# Side-chain replacements in a nanobody against a DUF1203 protein

The target is a DUF1203 domain-containing protein from Alphaproteobacteria.

Target sequence: MNFQIKALPKTEFEHLFEMTNAELAEHQACRQVVTAKPGTPCRVSMAEAEVGETVILLNYAHQPEKSPYQASHAIFVREHVEQAEIAINDVPDVIRSRLISVRLFDFDHMMVDADVVPGNTVSSVISKALEKPEIAYIHLHNAKPGCFAASVHRTD

Starting nanobody, numbered sequentially rather than by an antibody scheme: EVQLVESGGGLVQPGGSLRLSCAASGFTFKYYAMSWVRQAPGKGLEWIGRITNSGRTKYNPSLESLVTISRDNSKNTLYLQMNSLRAEDTATYYCARLTISPIGYSVTMDYWGQGTTVTVSS

In silico complex, binder last:
């Protein structure tokens, strides 16, 4: 099954970059300076932030839909990056290099199955999972910290 | 190309029953949720209900007792069973394919059939 991983759009976060540190705190967000690489995967660029770079850490509602699985988690976004264009069937290095929680959702946003796999096997796990008609989309999380990494959908 | 073709419309008396079909082609039918919508003459669109990939249904509460949506994935066909028909059920009936937006998770009707007309009259 062909699939595409979707990076988050820059436009969801642009308003945060205009805020003061006090305003960010009111939105459960903060600026941080990156001190090590790897460790700061951006959900917009789908790449590690560089040492010395300023990023925003924010609570992101990665499952906003009404279901028992409605959820949010902390993610990093970089201030001066464009949304990554991820090719069909391609998996970014920030995902391939990590242990990944693969979470399968149906059309009603219920989680119908899940597994934890090495990131370098995620492509085959996704392709096989999407052959099941009951699966509407997949969420990938970094298994160790629990953060949302990306969403995955069928392509034609 | 994606095609949806409705059939089974026609004239029916009040209190009667009718089953509409929607034949799908040009896509893998079993991977898509599907819906029925109708438009009475001079009126706006009215959502009837939808059926998921796995066969779970939801209906417009005002129509729930009158309609049943089903699908046969082996025949690439969506069905609408209507019972106890009334004059106000006179409309053009459309099937539509549903998709979930990858980022916002909104549900949209991305392809529609041309419709089949049901007339309820004595």
């Amino acid at each position: 099954m062909n699939f595409q991983i979707k990076a988050l759009p820059k436009t969801e976060f642009e308003h945060l970059f205009e805020m003061t540190n006090a305003e960010l705190a009111e939105h459960q967000a903060c600026r941080q300076v990156v001190t090590a690489k790897p460790g700061t995967p951006c959900r917009v660029s789908m790449a590690e932030a560089e040492v010395g770079e300023t990023v925003i850490l924010l609570n992101y509602a990665h499952q906003p839909e009404k279901s028992p699985y409605q959820a949010s988690h902390a993610i990093f976004v970089r201030e001066h990056v464009e949304q990554a264009e991820i090719a069909i069937n391609d998996v970014p290095d920030v995902i391939r290099s990590r242990l990944i929680s693969v979470r399968l959702f149906d059309f009603d946003h219920m989680m119908v199955d899940a597994d934890v796999v090495p990131g370098n096997t995620v492509s085959s796990v996704i392709s096989k999972a999407l052959e099941k008609p009951e699966i509407a989309y997949i969420h990938l999380h970094n298994a160790k910290p629990g953060c949302f990494a990306a969403s995955v959908h069928r392509t034609d | 190309e994606v095609q949806l073709v409705e059939s089974g419309g026609g004239l029916v008396q009040p209190g009667g029953s009718l089953r509409l079909s929607c034949a799908a082609s040009g896509f893998t039918f079993k991977y898509y949720a599907m819906s029925w919508v109708r438009q009475a003459p001079g009126k706006g669109l009215e959502w009837i209900g939808r059926i998921t990939n796995s066969g779970r249904t939801k209906y417009n509460p005002s129509l729930e007792s009158l309609v049943t949506i089903s699908r046969d994935n082996s025949k690439n066909t969506l069905y609408l069973q209507m019972n106890s028909l009334r004059a106000e059920d006179t409309a053009t009936y459309y099937c539509a394919r549903l998709t979930i937006s990858p980022i916002g998770y909104s549900v949209t009707m991305d392809y529609w059939g041309q419709g089949t007309t049901v007339t309820v009259s004595s």

Every structure and binding outcome here comes from computation, not from experiment.

## A33->I + Y105->M

The first mutant combines A33->I in CDR1 with Y105->M in CDR3, and computed binding goes down sharply. In the starting nanobody, A33 rests against target F107, while Y105 lies among target P64, E65, Y137 and H139 and hydrogen-bonds to that histidine.

The mutant cannot be placed reliably on the target, so its contacts are unknown. Isoleucine may crowd target F107, and methionine lacks tyrosine's ring and hydroxyl, but the two effects cannot be separated. The starting sequence remains the working design.

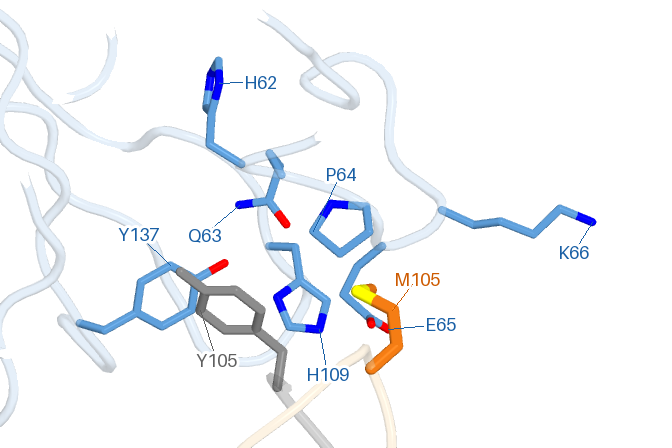
Y105->M laid onto the earlier pose near target P64, E65, H109 and Y137, with the old side chain gray, the new one orange and target residues blue. Here and below, any dashes link polar atoms that lie close in one sampled model; the text follows the consensus of the predictions, so the two can differ.

## Y31->W

Enlarging a CDR1 ring with Y31->W gives a poorer predicted binder. Y31 contacts target M1, E131, P133 and R154 and hydrogen-bonds to the E131 backbone. Tryptophan keeps those neighbors without the hydrogen bond. Elsewhere, binder K30 parts from target P133, and binder Y105 trades target E65 for S151. The bulkier ring may fit this patch less comfortably, so the missing bond need not be the cause. Y31 stays.

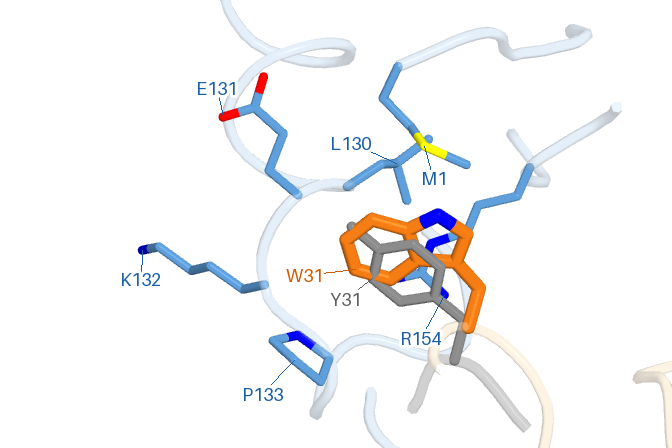
Y31->W beside target M1, E131, P133 and R154.

## I100->V

With I100->V in CDR3, the mutant ranks worse than the working design. Both side chains touch target F107 and Y137, and binder Y105 again exchanges target E65 for S151. The contacts offer no clear explanation, although valine, one carbon smaller, plausibly fills the space by these aromatic rings less completely. Isoleucine is retained.

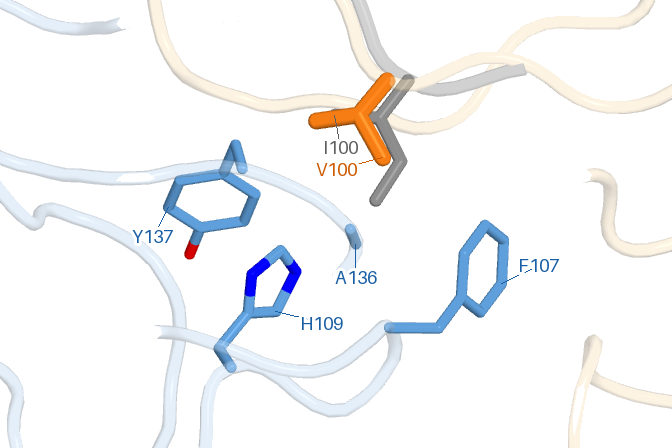
I100->V with target F107, H109, A136 and Y137.

## L98->R + Y105->L

The CDR3 pair L98->R + Y105->L is expected to reduce affinity greatly. In the working design, L98 gives target F107 a nonpolar partner, and Y105 supplies both ring contacts and a hydrogen bond to target H139.

No dependable bound arrangement emerges for the mutant. Arginine brings charge to a hydrophobic contact, and leucine cannot make the tyrosine's side-chain hydrogen bond, so either or both could be responsible. Neither is kept.

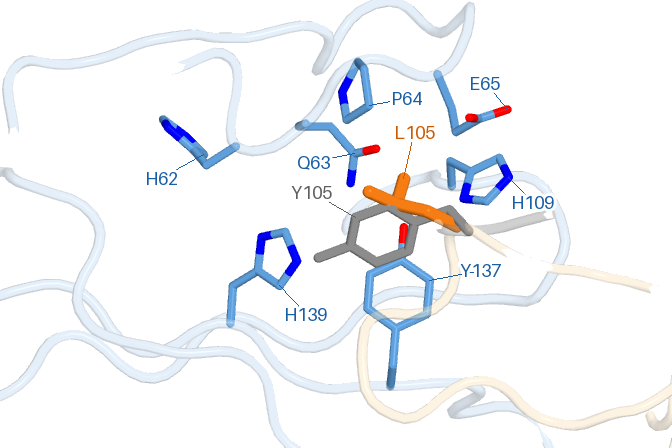
Y105->L superimposed on the earlier pose, near target P64, E65, Y137 and H139.

## T52->I

Computed binding is about the same after T52->I in CDR2. Isoleucine leans on target F107 just as threonine does, and neighboring binder N53 picks up a contact with target P133. Both side chains branch close to the backbone, and the extra nonpolar surface seems to add little here. The working design keeps T52.

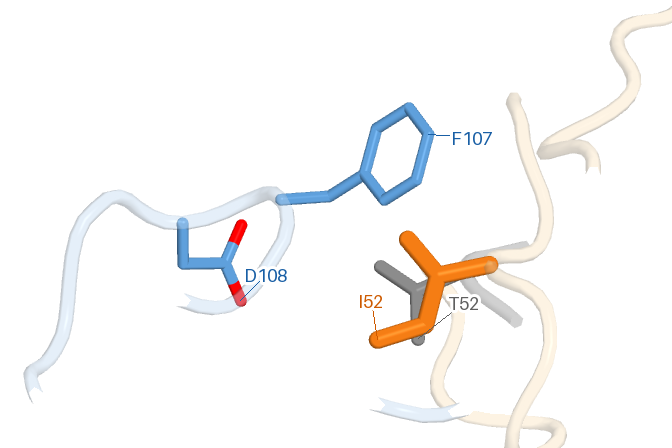
T52->I next to target F107 and D108.

## N53->P

One residue further along CDR2, N53->P makes computed binding go up. Asparagine hydrogen-bonds to the backbone of target P133, whereas proline sets its ring against that residue. Binder K58 also gains a salt bridge to target D108, joining binder R50 and R56 at that acidic side chain, while binder Y105 loses touch with target E65.

Proline restricts the backbone and may hold CDR2 in a shape that favors these interactions. Giving up a hydrogen bond can cost little, since water can often take the partner's place. P53 enters the working design.

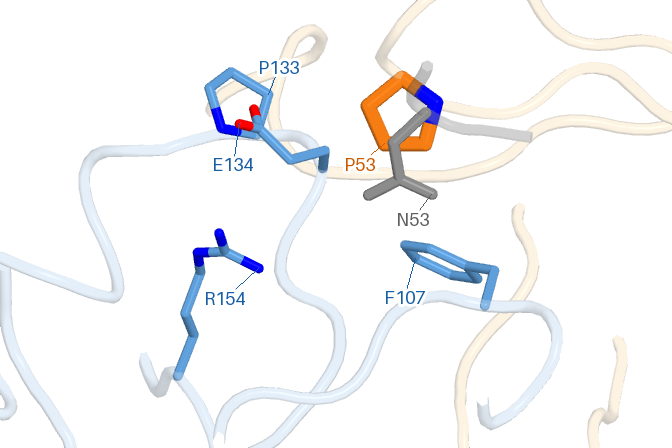
N53->P among target F107, P133, E134 and R154.

## G104->S

Adding a small side chain to CDR3 with G104->S yields a better predicted binder. Glycine and serine both only graze target P64 and E65, so direct contact does not account for the gain. The differences lie elsewhere: binder R50 now meets target F107, and binder Y105 regains target E65. Serine is less flexible than glycine and may steady the loop just ahead of Y105. S104 is carried forward with P53.

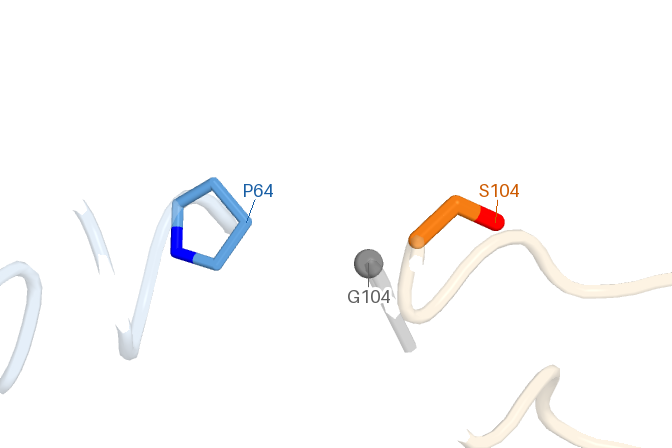
G104->S near target P64.

## P102->E + I103->P

The mutant carrying P102->E + I103->P in CDR3 ranks better than the working design. Beforehand, P102 contacts target H153, and I103 contacts target K6 and P9. Afterward, E102 keeps the H153 contact and hydrogen-bonds to target S151 and H153, while P103 sits against target E12. Binder Y105 gains target H109 and releases E65, and binder R50 loses its contact with target F107.

A carboxylate is a natural partner for serine and histidine donors, and moving the proline along by one position may reshape the loop while keeping it stiff. Neither replacement is tested alone, so the credit belongs to the pair. Both join the working design.

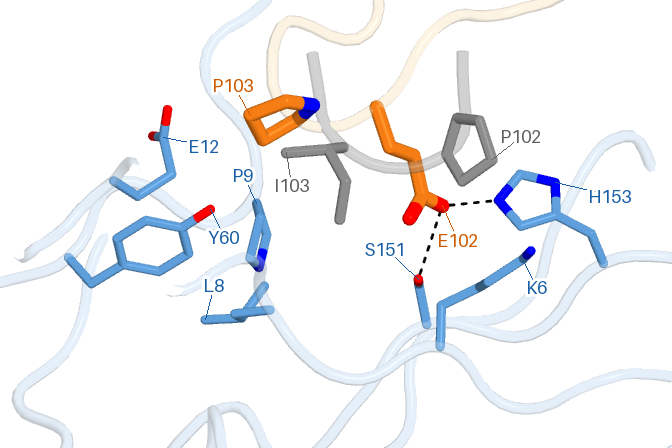
P102->E + I103->P with target K6, P9, E12, S151 and H153.

## F27->L + R50->I

Computed binding goes down when F27->L in CDR1 is combined with R50->I in CDR2. Position 27 has no consistent contact with the target as either residue. R50 forms a salt bridge with target D108, which isoleucine exchanges for a nonpolar contact with target F107.

Losing the charge pair is a plausible cause, but F27->L could also disturb the internal support of CDR1. The working design is unchanged.

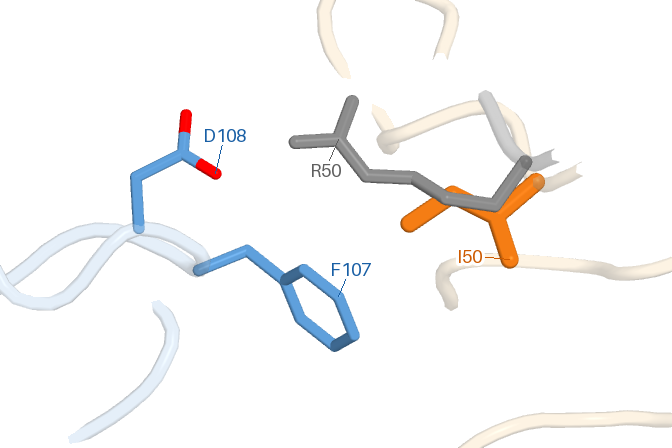
R50->I beside target F107 and D108.

## Y32->H

The CDR1 mutant Y32->H ranks about level with the working design. Tyrosine makes no lasting contact with the target, and histidine only brushes target D156. This position appears too peripheral for the exchange of rings to matter much, and Y32 stays.

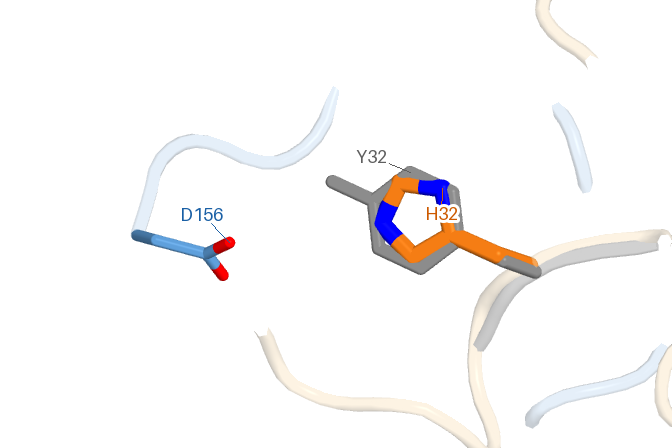
Y32->H near target D156.

## S104->T + S106->P

Replacing the residues on either side of binder Y105, through S104->T + S106->P, produces a much poorer predicted binder. The replaced positions stay at the fringe of the interface, with 104 skimming target P64 and E65 and 106 skimming E65. Their neighbors change more: binder I100 and Y105 both lose contact with target H109, and the Y105 backbone hydrogen bond to H109 disappears.

Branched threonine and cyclic proline each restrict the backbone, and one or both may distort this stretch of CDR3. Residues with little contact of their own can still position those that carry the interface. Both serines are retained.

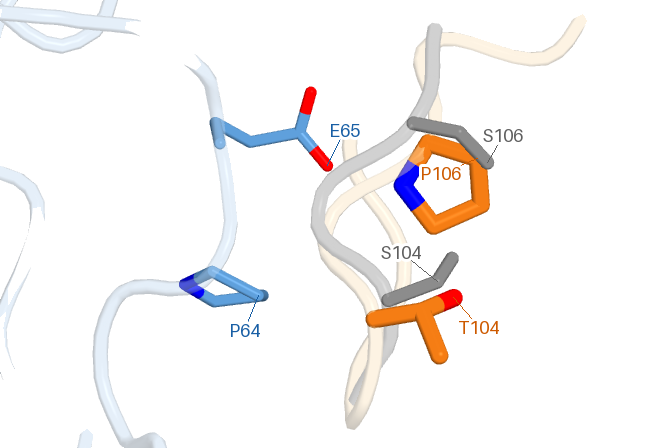
S104->T + S106->P alongside target P64 and E65.

## V107->F

V107->F in the binder's CDR3 is expected to leave affinity about where it is. Old and new side chains both touch the target's F107, which happens to share their number. Binder P53 gains contact with that target ring as binder L98 loses it. Binder Y105 recovers target E65, but both it and I100 lose side-by-side contact with target H109. The larger ring seems to redistribute contacts without a net benefit, and valine remains.

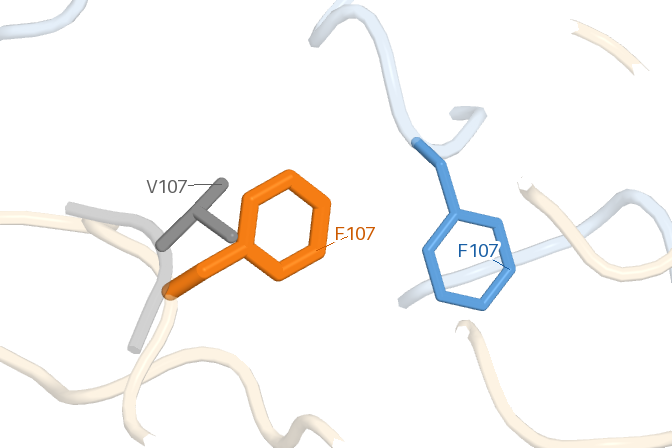
Binder V107->F against the target's F107.

## Y31->F

Removing a hydroxyl with Y31->F leaves computed binding essentially unchanged. Phenylalanine holds on to target M1, P133 and R154 but loses target E131, including the hydrogen bond to its backbone.

Tryptophan also lacks that bond and ranks worse, so the comparison suggests that the size and fit of the ring matter more than the hydroxyl. The working design continues with Y31.

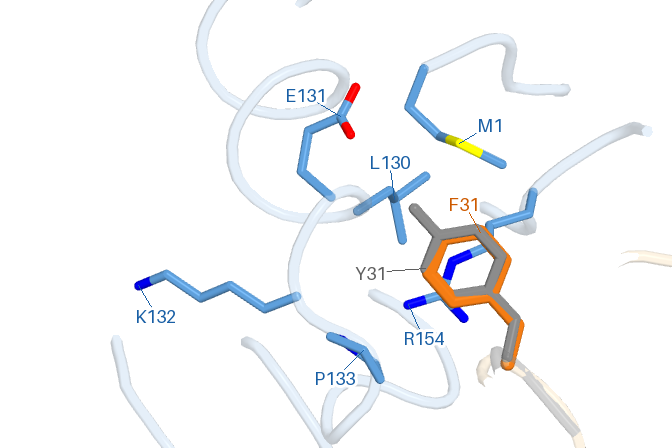
Y31->F amid target M1, E131, P133 and R154.

## L98->S + Y105->F

Together, L98->S + Y105->F are expected to reduce affinity. Serine does not maintain leucine's contact with target F107. Phenylalanine stays against target Y137 and H139 and adds S151, but loses P64 and H109, along with the hydrogen bonds to H109 and H139.

Other contacts shuffle too: binder P53 takes over from T52 at target F107, I100 leaves target H109, and E102 gains target K6 while sitting less closely against H153. Lost nonpolar bulk at 98 and the missing hydroxyl at 105 are both reasonable suspects. Neither replacement is adopted.

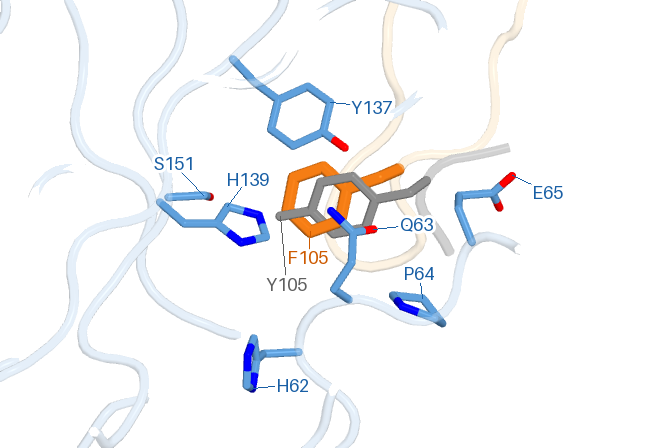
Y105->F with target P64, Y137, H139 and S151.

## L98->D

On its own, L98->D sends computed binding steeply down. Aspartate gives up leucine's contact with target F107 without finding a stable partner, and the nanobody shifts on the target. The salt bridges from binder R50 to target D108 and from binder R56 to target D106 break, and binder P53 moves from target P133 to F107. New contacts from binder Y32 to target R154 and from binder S101 to target Y137 do not compensate.

This mutant isolates position 98. A charge is probably costly to bury beside target F107, and a need for nonpolar bulk here would also fit the arginine and serine mutants. L98 stays.

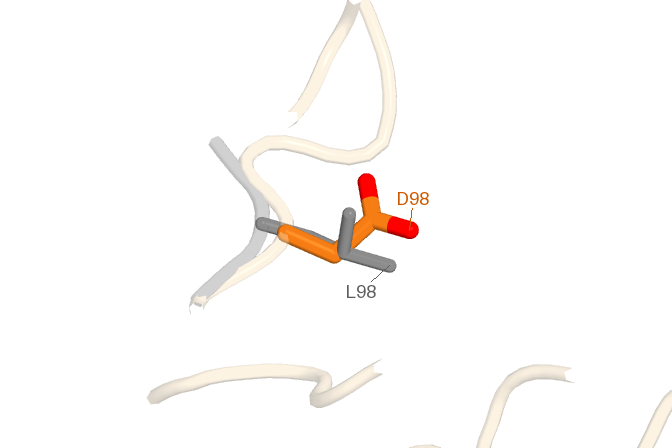
L98->D with the old binder laid onto the new pose, where no target residue is close enough to be drawn.

## Y31->E + P103->Y

Pairing Y31->E in CDR1 with P103->Y in CDR3 gives a mutant that ranks far worse. Glutamate retains only target M1, losing E131, P133 and R154. Y103 leaves the proline's partner, target E12, to lie against L8 and P9 and hydrogen-bond to Q83 and the A7 backbone. Among other changes, binder L98 loses target F107, I100 loses target H109, and E102 loses its hydrogen bond to target S151.

An acid near target E131 may be a poor substitute for the ring, and the large Y103 may pull CDR3 out of place despite its new contacts. Their shares of the loss are unknown, and neither is carried forward.

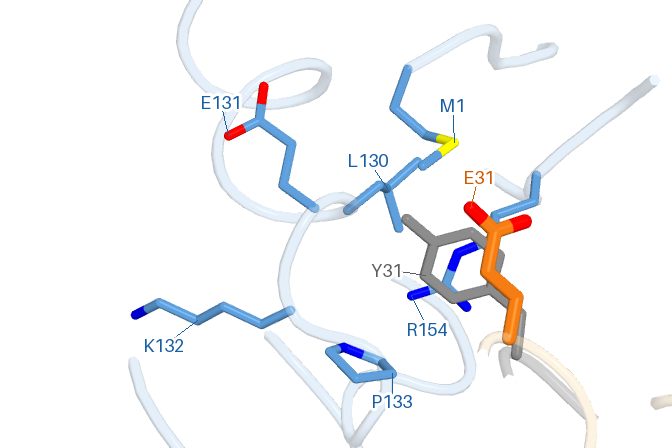
Y31->E near target M1, E131, P133 and R154.

## The final design

The best design overall carries N53->P + P102->E + I103->P + G104->S. It is a far better predicted binder than the starting nanobody, and its interface is modelled with confidence.

Final sequence: EVQLVESGGGLVQPGGSLRLSCAASGFTFKYYAMSWVRQAPGKGLEWIGRITPSGRTKYNPSLESLVTISRDNSKNTLYLQMNSLRAEDTATYYCARLTISEPSYSVTMDYWGQGTTVTVSS

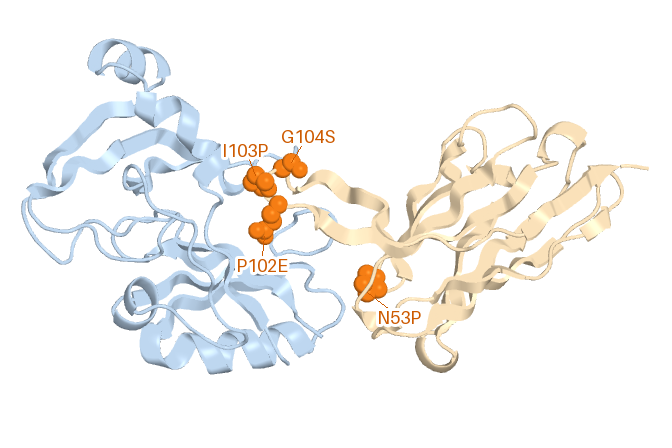
The final complex, with the target pale blue, the binder pale orange and the side chains that differ from the start as orange spheres.

## What this target wants from a binder

The predictions favor a largely nonpolar surround for target F107, supplied by binder A33, T52, L98, I100 and V107. Leucine at 98 and isoleucine at 100 are preferred, while 52 and 107 tolerate larger hydrophobic residues without gain. Next to this patch, target D106 and D108 are matched by positive charges from binder R50, R56 and K58.

The best-ranked designs also keep a single aromatic ring at binder 31, either tyrosine or phenylalanine, against target M1, P133 and R154, and a tyrosine at binder 105 that reaches target H109, Y137 and H139. Computed binding benefits from proline at binder 53, serine at 104, and the E102 and P103 pair, with the glutamate facing target S151 and H153.

The predictions argue against aspartate at binder 98, valine at 100 and tryptophan at 31. Replacing binder Y105 or R50, putting an acid at 31, or flanking Y105 with threonine and proline also looks unfavorable, although that evidence comes only from paired replacements.